# Designing a Minibinder Against a DUF2267 Domain: A Greasy Groove With a Charged Rim

The target is a DUF2267 domain-containing protein from Actinomycetes. The binder is a helical minibinder of 94 residues, and its first two helices lie against the target.

Target sequence: MTPTGYPAFDSTLKKTNGILKQIERSYSWPKERRNQSYAALRVVLHTLRDRLTVEEAAQLSAQLPLLVRGIYFEGWDPSKVPIKMHRDDFLRRIRDDFPFELPDGIERLVGTTLEALRRHVTVGEWNDVRASLPKDLVAILP

Starting binder sequence: DDDDDEEFFEDLLENLIESLFKILIRIEKKFSKKKLKKILKILRAIFFELVIEYAEVNGIDIAELIVELANNDDVDDASKLFSKFFKRRRRRRR

The predicted pose of the binder on its target:
Amino acid sequence: MTPTGYPAFDSTLKKTNGILKQIERSYSWPKERRNQSYAALRVVLHTLRDRLTVEEAAQLSAQLPLLVRGIYFEGWDPSKVPIKMHRDDFLRRIRDDFPFELPDGIERLVGTTLEALRRHVTVGEWNDVRASLPKDLVAILP
Amino acid sequence: DDDDDEEFFEDLLENLIESLFKILIRIEKKFSKKKLKKILKILRAIFFELVIEYAEVNGIDIAELIVELANNDDVDDASKLFSKFFKRRRRRRR
Repeated sequence: MTPTGYPAFDSTLKKTNGILKQIERSYSWPKERRNQSYAALRVVLHTLRDRLTVEEAAQLSAQLPLLVRGIYFEGWDPSKVPIKMHRDDFLRRIRDDFPFELPDGIERLVGTTLEALRRHVTVGEWNDVRASLPKDLVAILP
Repeated sequence: DDDDDEEFFEDLLENLIESLFKILIRIEKKFSKKKLKKILKILRAIFFELVIEYAEVNGIDIAELIVELANNDDVDDASKLFSKFFKRRRRRRR
């Protein structure tokens, strides 16, 4: 990746690319499957965002790298949140919106993606997110 | 191999700018500004940060782009502005 000479943009590219590469490495996906790691990041971010209230979603977004923050808010409708979801609802929404085949099922992908995201969020903010979720859903957050 | 990533992220940036603009217009039309003032401020900040990064990466005059965005209140005018600065028209380099 070639630096642009604009440190803020170079930083968000590296962080976003790092998230995508972490997912790809976990699945041994080659570079040609970048659309699959991107889809995983997008659907997990959107489903988590939609489970949170407007205020909770705003607080979490402040921790995300700029490009990830953009993905997070893409298509957001704050008049329809929070959408009530327990564990099975959360996983089902992600599975329905993830357009690629997963032999191991969706739960591993969700866990891998959330672990990659957690590394960019403070322990305090991650704990605040966990505290806002039902217990069965909290169990899938790393 | 990281060079392929650069094209991916540039396309992503353009798409996110367009999506956030559409969200901002929808929220401002449908909701009381007082009720969502804090969220609109956050979304506007993200939108302009993405626009600035796009302009810098593509060598577009940031001051001109910001002025044009600030002067367009109508969705149609803003959509034309997006077409002028963010659509790939063309580009195909030969």

The site poses a mixed chemical problem. Target residues Phe9, Leu13, Leu20, Leu66, Leu67, Ile71 and Phe73 offer nonpolar surface that should favor greasy partners. Around them sit basic Lys31 and Arg34, and a loop running from Glu74 through Trp76 and Asp77 to Lys80, where charge and hydrogen bonding matter. In the starting model, binder helix 1 spanned both regions, with acidic residues near Lys31 and Arg34 and Arg26 near Asp77. Helix 2 lay mostly on the nonpolar part.

Structures and verdicts alike came from computer modelling, not from laboratory measurement. Each mutant below was compared with the working design, meaning the best one so far, and its replacements were kept only if it was predicted to be better.

## p.Glu53Leu

Glu53 sat on binder helix 2, with its acidic side chain against the ring of target Phe9. This mutant put leucine there and changed nothing else. It was computed to be favorable, and Leu53 entered the working design. The new side chain still touched target Phe9, and neighboring binder Ile52 now reached that ring too. A likely reason is that a charge no longer sat against an aromatic surface.

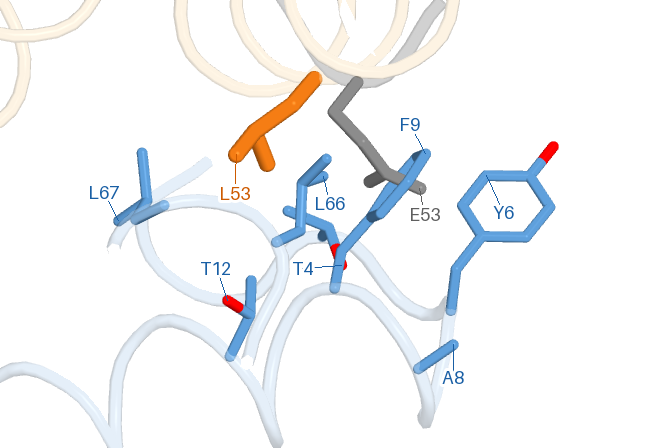
Close-up of p.Glu53Leu, with the old side chain gray, the new one orange and the target's residues, including Phe9, Leu66 and Leu67, blue. Each close-up shows one of several predicted models, with close polar atoms joined by dashes; the text counts only contacts that most of the models share.

## p.Ile23Val/p.Leu36Gly/p.Glu56Lys

Binder Ile23, on helix 1, lay against target Glu74, Gly75 and Trp76. On helix 2, Leu36 had no steady target contact, while Glu56 touched target Tyr6. The triple mutant was a better predicted binder, so all three replacements were carried forward. Val23 kept only the Gly75 contact, and Lys56 stayed on Tyr6. Elsewhere, binder Lys30 formed a salt bridge with target Asp77, a pairing of opposite charges that may have helped. The contacts do not show which replacement mattered.

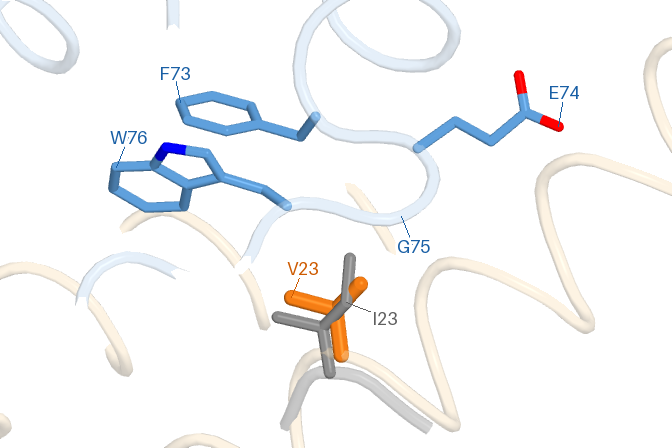
Close-up of p.Ile23Val beside target residues Phe73, Glu74, Gly75 and Trp76.

## p.Phe8Gln/p.Glu49Tyr/p.Val57Thr

Phe8, on binder helix 1, filled a patch formed by target Leu20, Arg34 and Tyr38. On helix 2, Glu49 lay along target Leu66, and Val57 made only marginal contact with target Thr4. Together the replacements were predicted to be strongly damaging, and the working design stayed as it was. Gln8 lost its target contacts, whereas Tyr49 reached target Phe9 and Thr12 as well as Leu66. Exchanging an aromatic ring for a polar amide at position 8 is a plausible cause, but the mutant does not isolate it.

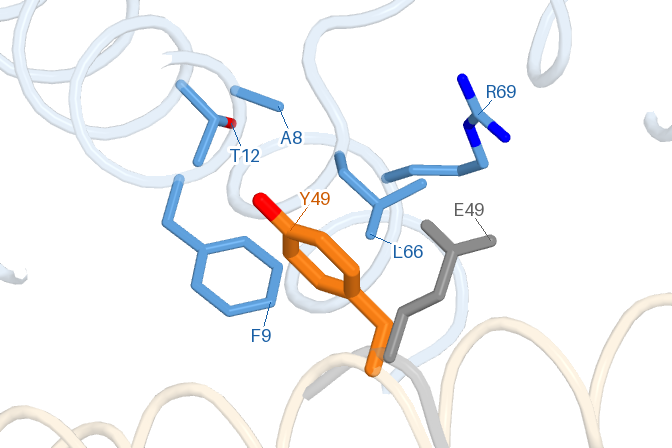
Close-up of p.Glu49Tyr near target residues Phe9, Thr12 and Leu66.

## p.Leu13Ala/p.Phe31Met/p.Leu53Gln

Binder Leu13, on helix 1, rested on target Leu67. Phe31, in the loop after that helix, covered target Pro78 and Ser79, and Leu53 touched target Phe9 and Leu67. This mutant was predicted to be tolerated, with no clear change, so none of it was kept. Ala13 hardly met Leu67, Met31 kept Pro78, and Gln53 kept Phe9. Binder Arg26 gained a hydrogen bond to the backbone of target Gly75, but Lys30 came close to target Lys80, which has the same charge. Such gains and losses may have roughly cancelled.

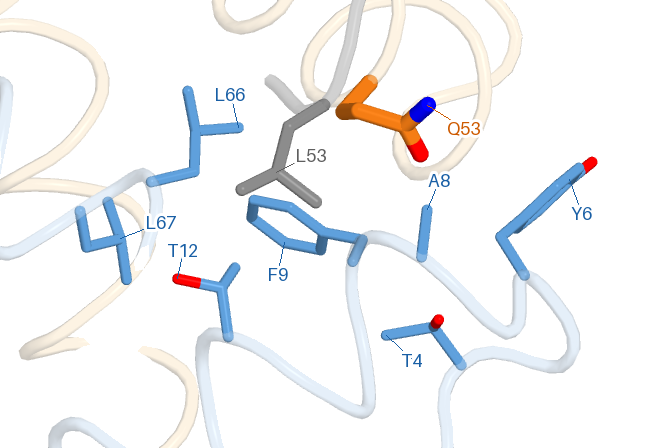
Close-up of p.Leu53Gln near target residues Tyr6, Phe9, Leu66 and Leu67.

## p.Asp2Glu/p.Phe9Tyr/p.Leu53Gln

Binder Asp2, at the start of helix 1, made slight contact with target Met1. Binder Phe9 was buried among target Leu13, Thr16, Asn17 and Leu67, and Leu53 sat on target Phe9 and Leu67. The combination came out level with the working design, which remained unchanged. Glu2 formed a salt bridge with target Lys31, and Tyr9 hydrogen-bonded to both the backbone and side chain of target Asn17. Gln53 no longer touched Leu67. The new polar contacts brought no computed advantage here, perhaps because nonpolar contact was lost elsewhere.

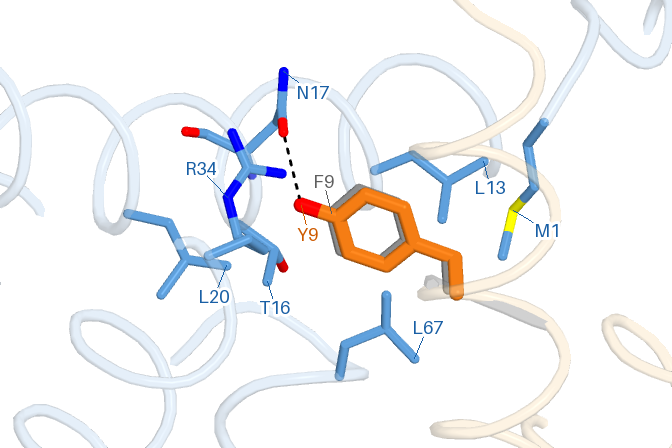
Close-up of p.Phe9Tyr among target residues Leu13, Thr16, Asn17 and Leu67.

## p.Glu6Asp/p.Leu16Val/p.Arg92Ala

On helix 1, Glu6 hydrogen-bonded to target Thr2, and Leu16 lay against target Gly70, Ile71 and Glu74. Arg92, on helix 4, had no steady target contact. The mutant was computed to be neither favorable nor unfavorable, and its replacements were set aside. Asp6 still bonded to Thr2, now also through the target's backbone. Val16 kept Gly70 and Ile71 but lost Glu74. Valine is smaller than leucine yet still nonpolar, which may explain why the change was accepted.

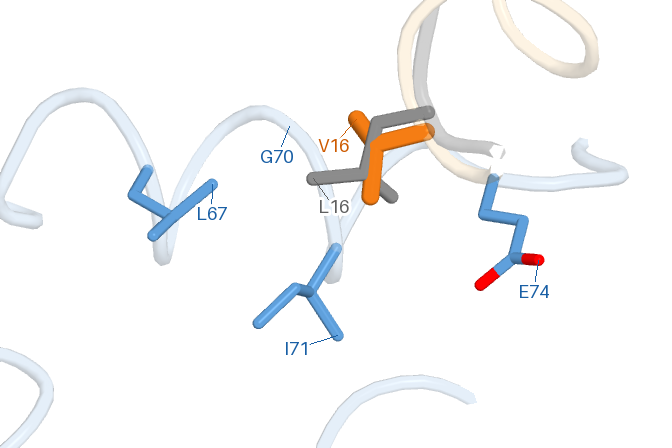
Close-up of p.Leu16Val near target residues Leu67, Gly70, Ile71 and Glu74.

## p.Arg26His/p.Leu53Gly/p.Lys56Phe

Binder Arg26, near the end of helix 1, lay on target Asp77 and hydrogen-bonded to the backbone of Trp76. On helix 2, Leu53 met target Phe9 and Leu67, and Lys56 met target Tyr6. The triple mutant was predicted to be tolerated, without improvement, and was not adopted. His26 hydrogen-bonded to Asp77, Gly53 left only a trace of contact with Phe9, and Phe56 spread over target Thr4, Gly5 and Tyr6. The aromatic surface gained at position 56 may have made up for what position 53 lost.

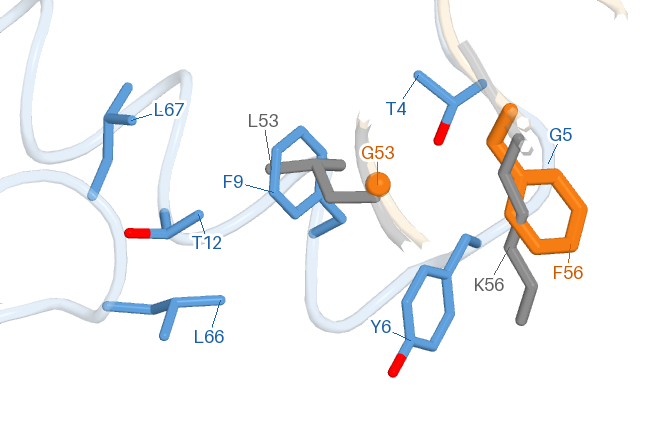
Close-up of p.Lys56Phe and p.Leu53Gly near target residues Thr4, Tyr6, Phe9 and Leu67.

## p.Asp2Tyr/p.Asp4Asn/p.Glu6Gly

All three positions lie near the start of binder helix 1. Asp2 grazed target Met1, Asp4 had no steady partner, and Glu6 hydrogen-bonded to target Thr2. The result was again about equal to the working design, which kept its original residues. Tyr2 settled on Met1, with a hydrogen bond between the two backbones. Asn4 came near target Lys31, and Gly6 lost the bond to Thr2. The fuller contact with Met1 may have offset that loss.

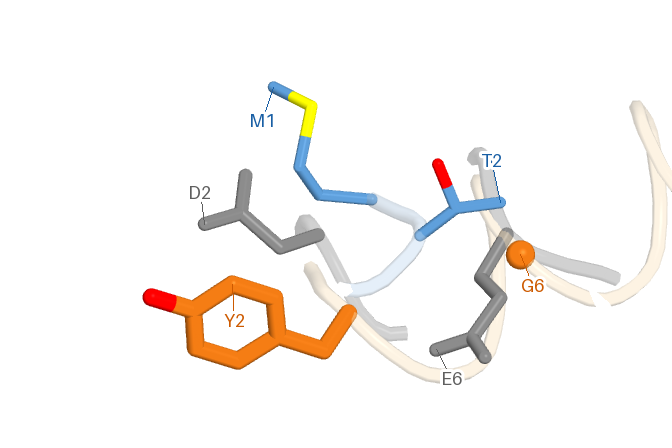
Close-up of p.Asp2Tyr and p.Glu6Gly beside target residues Met1 and Thr2.

## p.Glu6Ser/p.Leu43Ile/p.Leu50Lys

Glu6 was the hydrogen-bonding partner of target Thr2. On helix 2, Leu43 lay against target Phe73 and Trp76, and Leu50 covered target Leu66. This mutant was a far poorer predicted binder and was dropped. The model did not settle on a reliable placement, so there are no new contacts to interpret. A charged lysine facing nonpolar Leu66 is a reasonable suspect, though the other two replacements cannot be cleared.

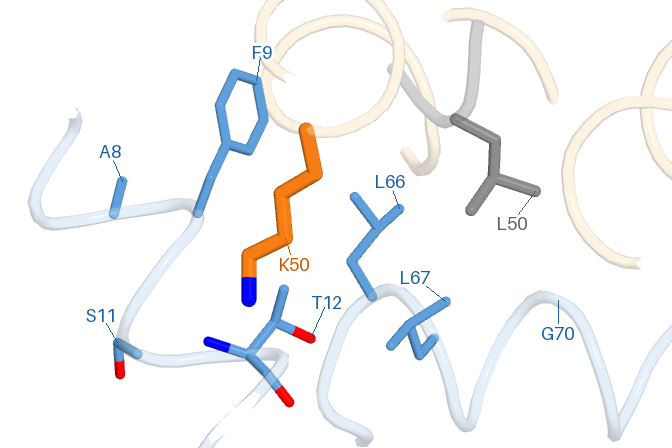
Close-up of p.Leu50Lys, laid onto the earlier design's pose, near target residues Phe9, Leu66 and Leu67.

## p.Phe9Val/p.Leu12His/p.Leu16His

These three residues belong to the nonpolar face of binder helix 1. Phe9 sat among target Leu13, Thr16, Asn17 and Leu67, Leu12 on Tyr38 and Ile71, and Leu16 on Gly70, Ile71 and Glu74. The mutant was predicted to be severely damaging, and the working design was retained. No trustworthy arrangement emerged from the model. Two polar histidines in place of leucines, plus a smaller side chain at position 9, probably weakened the nonpolar contact, but their separate effects are unknown.

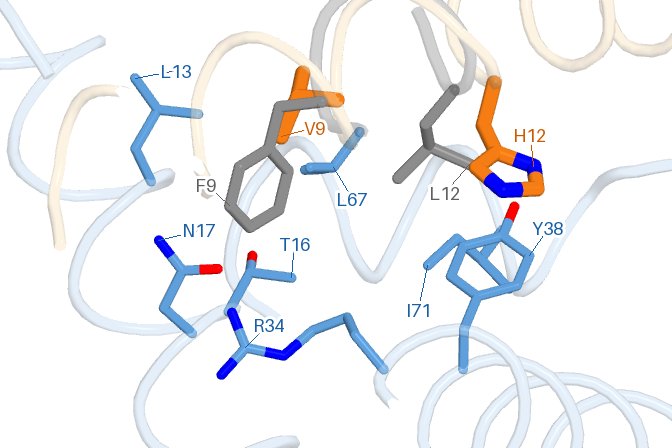
Close-up of p.Phe9Val and p.Leu12His near target residues Leu13, Asn17, Tyr38 and Ile71.

## p.Asp1Glu/p.Arg26Glu/p.Phe31Tyr

Asp1, at the binder's start, came only loosely near target Lys31. Arg26 touched target Asp77 and bonded to the backbone of Trp76, and Phe31 covered target Pro78 and Ser79. Computed as a near tie, the mutant left the working design unchanged. Glu26 lost its steady target contacts, as might be expected of an acid near Asp77. Tyr31 kept both of its neighbors and added a hydrogen bond to the backbone of Ser79, which may have compensated.

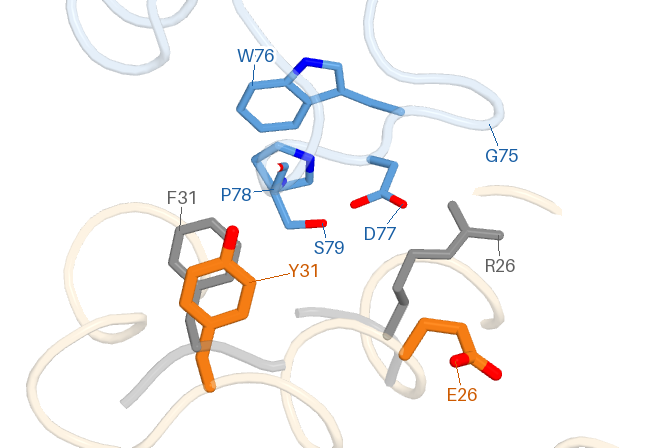
Close-up of p.Phe31Tyr and p.Arg26Glu near target residues Trp76, Asp77, Pro78 and Ser79.

## p.Phe85Val

Phe85 sat on binder helix 4, away from the target, and was the only residue changed. Its replacement was predicted to be tolerated, with no meaningful shift, so phenylalanine stayed. Val85 had no steady target contact either. That distance from the interface probably explains the small effect, although binder Asn15 did gain a hydrogen bond to target Glu74.

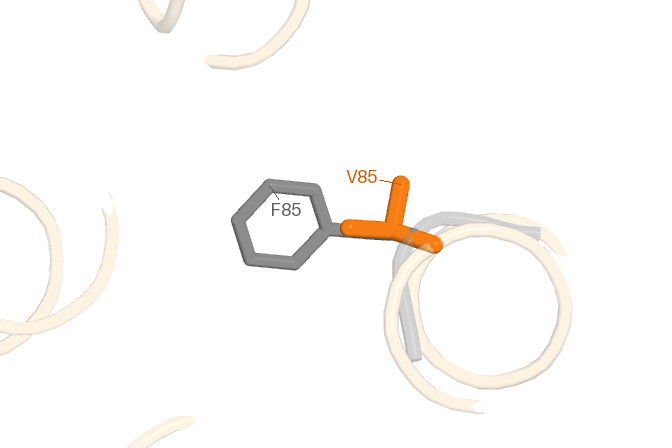
Close-up of p.Phe85Val, with no target residue near enough to be drawn.

## p.Phe9Met/p.Leu20Met/p.Arg26Asn

All three positions are on helix 1. Phe9 lay among target Leu13, Thr16, Asn17 and Leu67, Leu20 lay on target Phe73, and Arg26 served Trp76 and Asp77. The mutant matched the working design without surpassing it and was not kept. Met9 touched target Met1, Thr16 and Asn17, Met20 held on to Phe73, and Asn26 lost steady contact. Methionine is nonpolar, like the residues it replaced, which may be why the model accepted it at both positions.

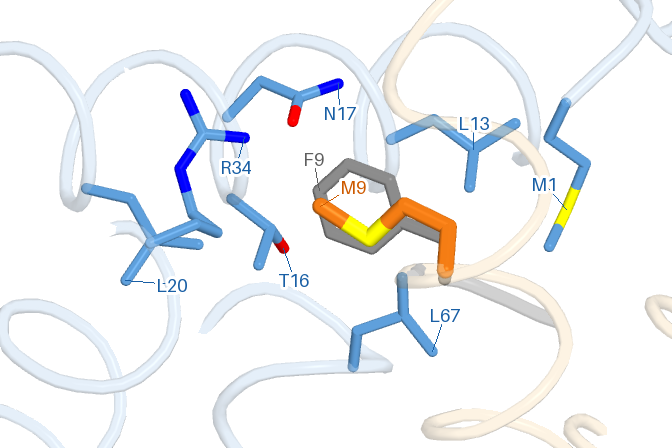
Close-up of p.Phe9Met near target residues Met1, Leu13, Thr16, Asn17 and Leu67.

## p.Leu12Phe/p.Leu16Phe/p.Leu53Tyr

Leu12 touched target Tyr38 and Ile71, while Leu16, farther along helix 1, touched Gly70, Ile71 and Glu74. Leu53, on helix 2, met target Phe9 and Leu67. With an aromatic ring at each position, the mutant was computed to be highly unfavorable, and the leucines remained. It had no dependable modelled pose. All three new side chains are larger than leucine, so crowding is a fair inference, but not one that can be pinned to a single position.

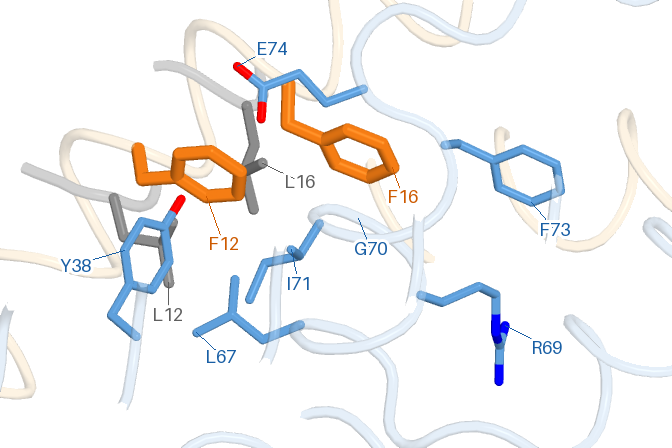
Close-up of p.Leu16Phe and p.Leu12Phe near target residues Tyr38, Gly70, Ile71 and Glu74.

## p.Asp1Asn/p.Arg26Glu/p.Leu43Arg

Asp1 lay loosely near target Lys31, Arg26 met target Trp76 and Asp77, and Leu43 was sandwiched into contact with target Phe73 and Trp76. This was a much poorer predicted binder, and nothing was carried forward. The binding arrangement could not be modelled with confidence. Glu26 had been tolerated in other company, so attention turns to Arg43, which would bring charge to an aromatic, largely nonpolar spot. That remains an inference, since Arg43 was not tested alone.

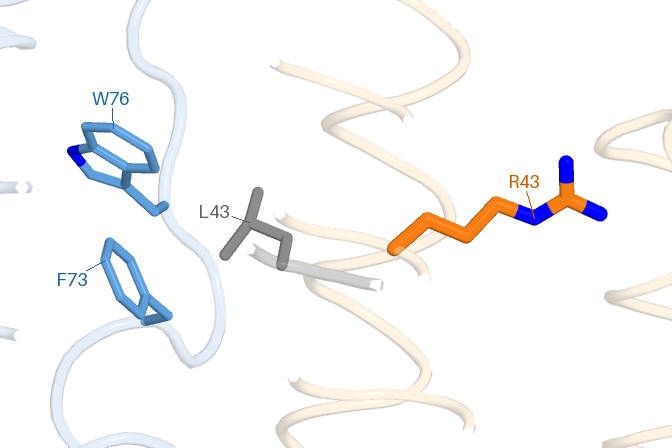
Close-up of p.Leu43Arg, laid onto the earlier design's pose, beside target residues Phe73 and Trp76.

## p.Ile39Met/p.Phe86Lys/p.Arg94Gln

Ile39, on helix 2, lay against target Trp76. Phe86, on helix 4, and Arg94, at the end of the chain, had no steady target contacts. The mutant was predicted to be advantageous, and all three replacements joined the working design. Met39 reached target Val54 and Pro78 as well as Trp76, while Lys86 and Gln94 stayed clear of the target. The wider nonpolar contact at position 39 is the likeliest source of the gain, though the other two were not tested separately.

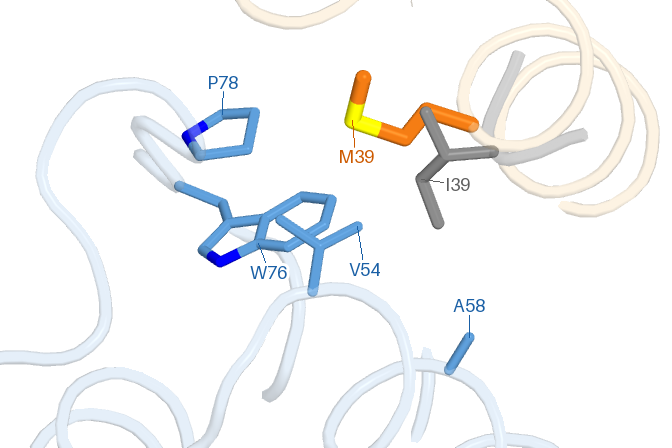
Close-up of p.Ile39Met near target residues Val54, Trp76 and Pro78.

## p.Asp5Glu/p.Phe9Tyr/p.Glu49Asn

Asp5, on helix 1, formed a salt bridge with target Arg34. Phe9 nestled among target Met1, Leu13, Thr16, Asn17 and Leu67, and Glu49, on helix 2, lay along target Leu66. Together the replacements made a better predicted binder and were adopted. Glu5 kept the salt bridge and added hydrogen bonds to target Asn17 and the backbone of Met1. Tyr9 bonded to the side chain and backbone of Asn17, and Asn49 stayed on Leu66 without a charge. The added polar contacts fit the gain, but Tyr9 had brought no advantage in other company, so the credit is shared.

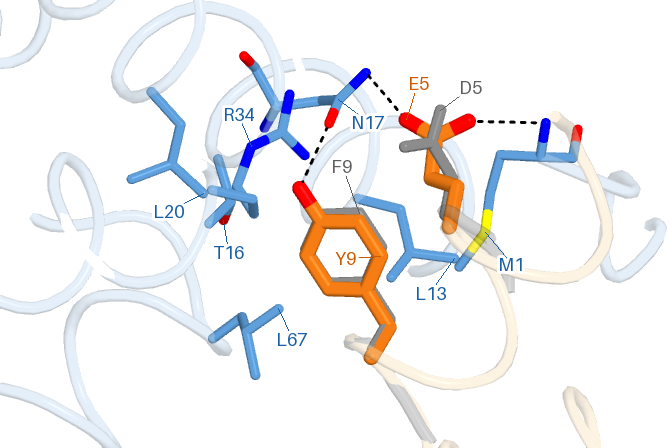
Close-up of p.Phe9Tyr and p.Asp5Glu near target residues Met1, Asn17, Arg34 and Leu67.

## p.Ile46Trp

Ile46, on binder helix 2, touched target Arg69 and Phe73. Tryptophan replaced it, with no other change. The mutant was computed to be very unfavorable, and isoleucine was kept. Locally, Trp46 made more of the interface, touching target Leu66 and Gly70 too and hydrogen-bonding to the backbone of Leu66. Elsewhere, however, binder Glu5 lost its salt bridge with Arg34, and Met39 lost Trp76. The much larger side chain probably disturbed the fit around it.

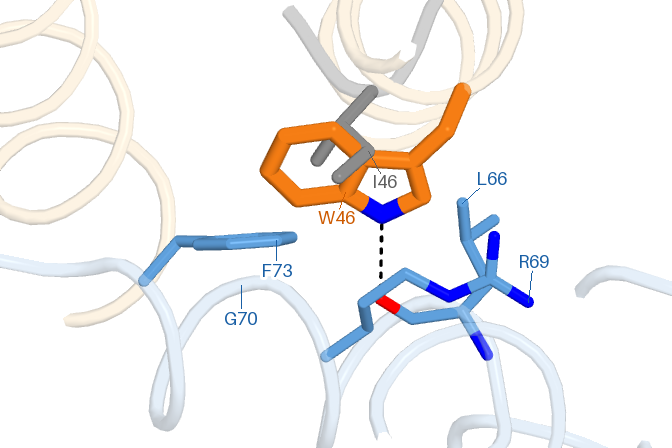
Close-up of p.Ile46Trp near target residues Leu66, Arg69, Gly70 and Phe73.

## p.Leu12Val/p.Leu20Tyr/p.Leu50Lys

On helix 1, Leu12 lay on target Tyr38, Leu67 and Ile71, and Leu20 on target Phe73. Leu50, on helix 2, covered target Leu66 and Leu67. The triple mutant was predicted to be profoundly damaging, and the leucines stayed. Its pose was too uncertain to supply contacts. Lysine's charge against two target leucines is a likely contributor, but the other replacements may have contributed as well.

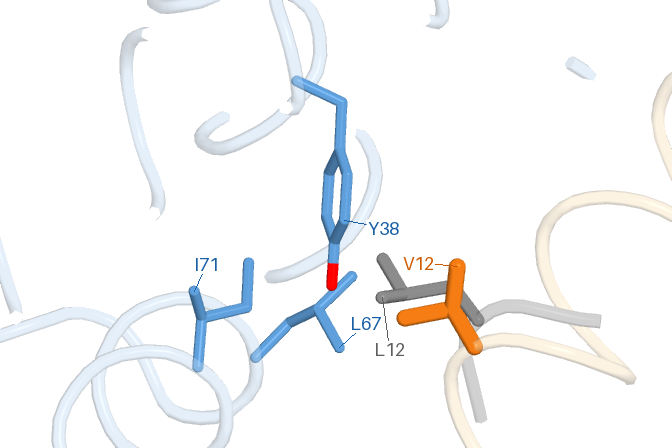
Close-up of p.Leu12Val near target residues Tyr38, Leu67 and Ile71.

## The design that came out ahead

The best design overall was the one that gained p.Asp5Glu/p.Phe9Tyr/p.Glu49Asn, on top of the replacements kept earlier at positions 23, 36, 39, 53, 56, 86 and 94. It was predicted to be far better than the starting binder, with a confidently modelled interface.

Final binder sequence: DDDDEEEFYEDLLENLIESLFKVLIRIEKKFSKKKGKKMLKILRAIFFNLVILYAKVNGIDIAELIVELANNDDVDDASKLFSKFKKRRRRRRQ

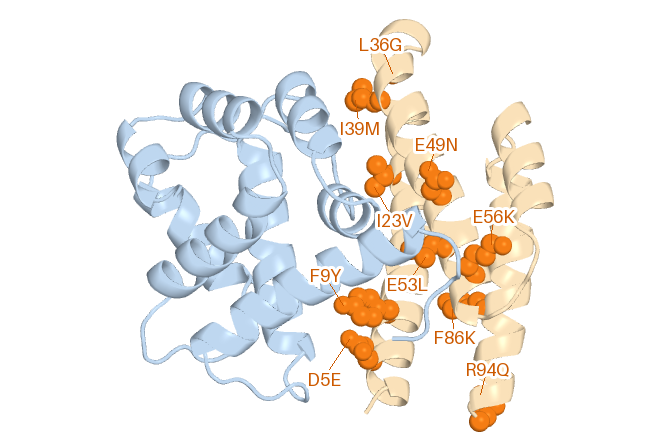
The whole final complex, with the target pale blue, the binder pale orange and the side chains that differ from the start shown as orange spheres.

## What this target wants from a binder

The predictions favor a nonpolar core shared by two binder helices. On helix 1, Phe8, Leu12, Leu16 and Leu20 face target residues from Tyr38 to Phe73. Every replacement tried at position 12 came in a strongly damaging mutant, whether histidine, phenylalanine or valine, so leucine is the cautious choice. Position 16 accepted valine, but its histidine and phenylalanine versions came in damaging groups. Position 20 accepted methionine.

On helix 2, leucine at positions 43 and 50 is best kept. Lysine at 50 and arginine at 43 appeared only in strongly damaging mutants, which argues, without proving it, against charge there. Position 46 gives a cleaner lesson: tryptophan alone was damaging, so more contact is not always better. At position 39, methionine looks promising. At position 53, leucine clearly beat glutamate in isolation, while glutamine and glycine were tolerated in combinations, so avoiding the acid seems to matter more than any one substitute.

The rim calls for polar and charged partners. Glu5 suits target Arg34, and Tyr9 can serve Asn17 while keeping nonpolar contact, though its benefit depended on its companions. Lys30 suits Asp77, although it also lies near Lys80. Arg26 makes sensible contacts with the same loop, yet several replacements for it were tolerated, so it appears helpful at most.

For a next design, the predictions favor preserving the leucine core, keeping charge out of it, matching charges at the rim, and being wary of bulky side chains where the fit is already close. Replacements made together still need to be separated, and whether any of these designs truly binds remains unknown.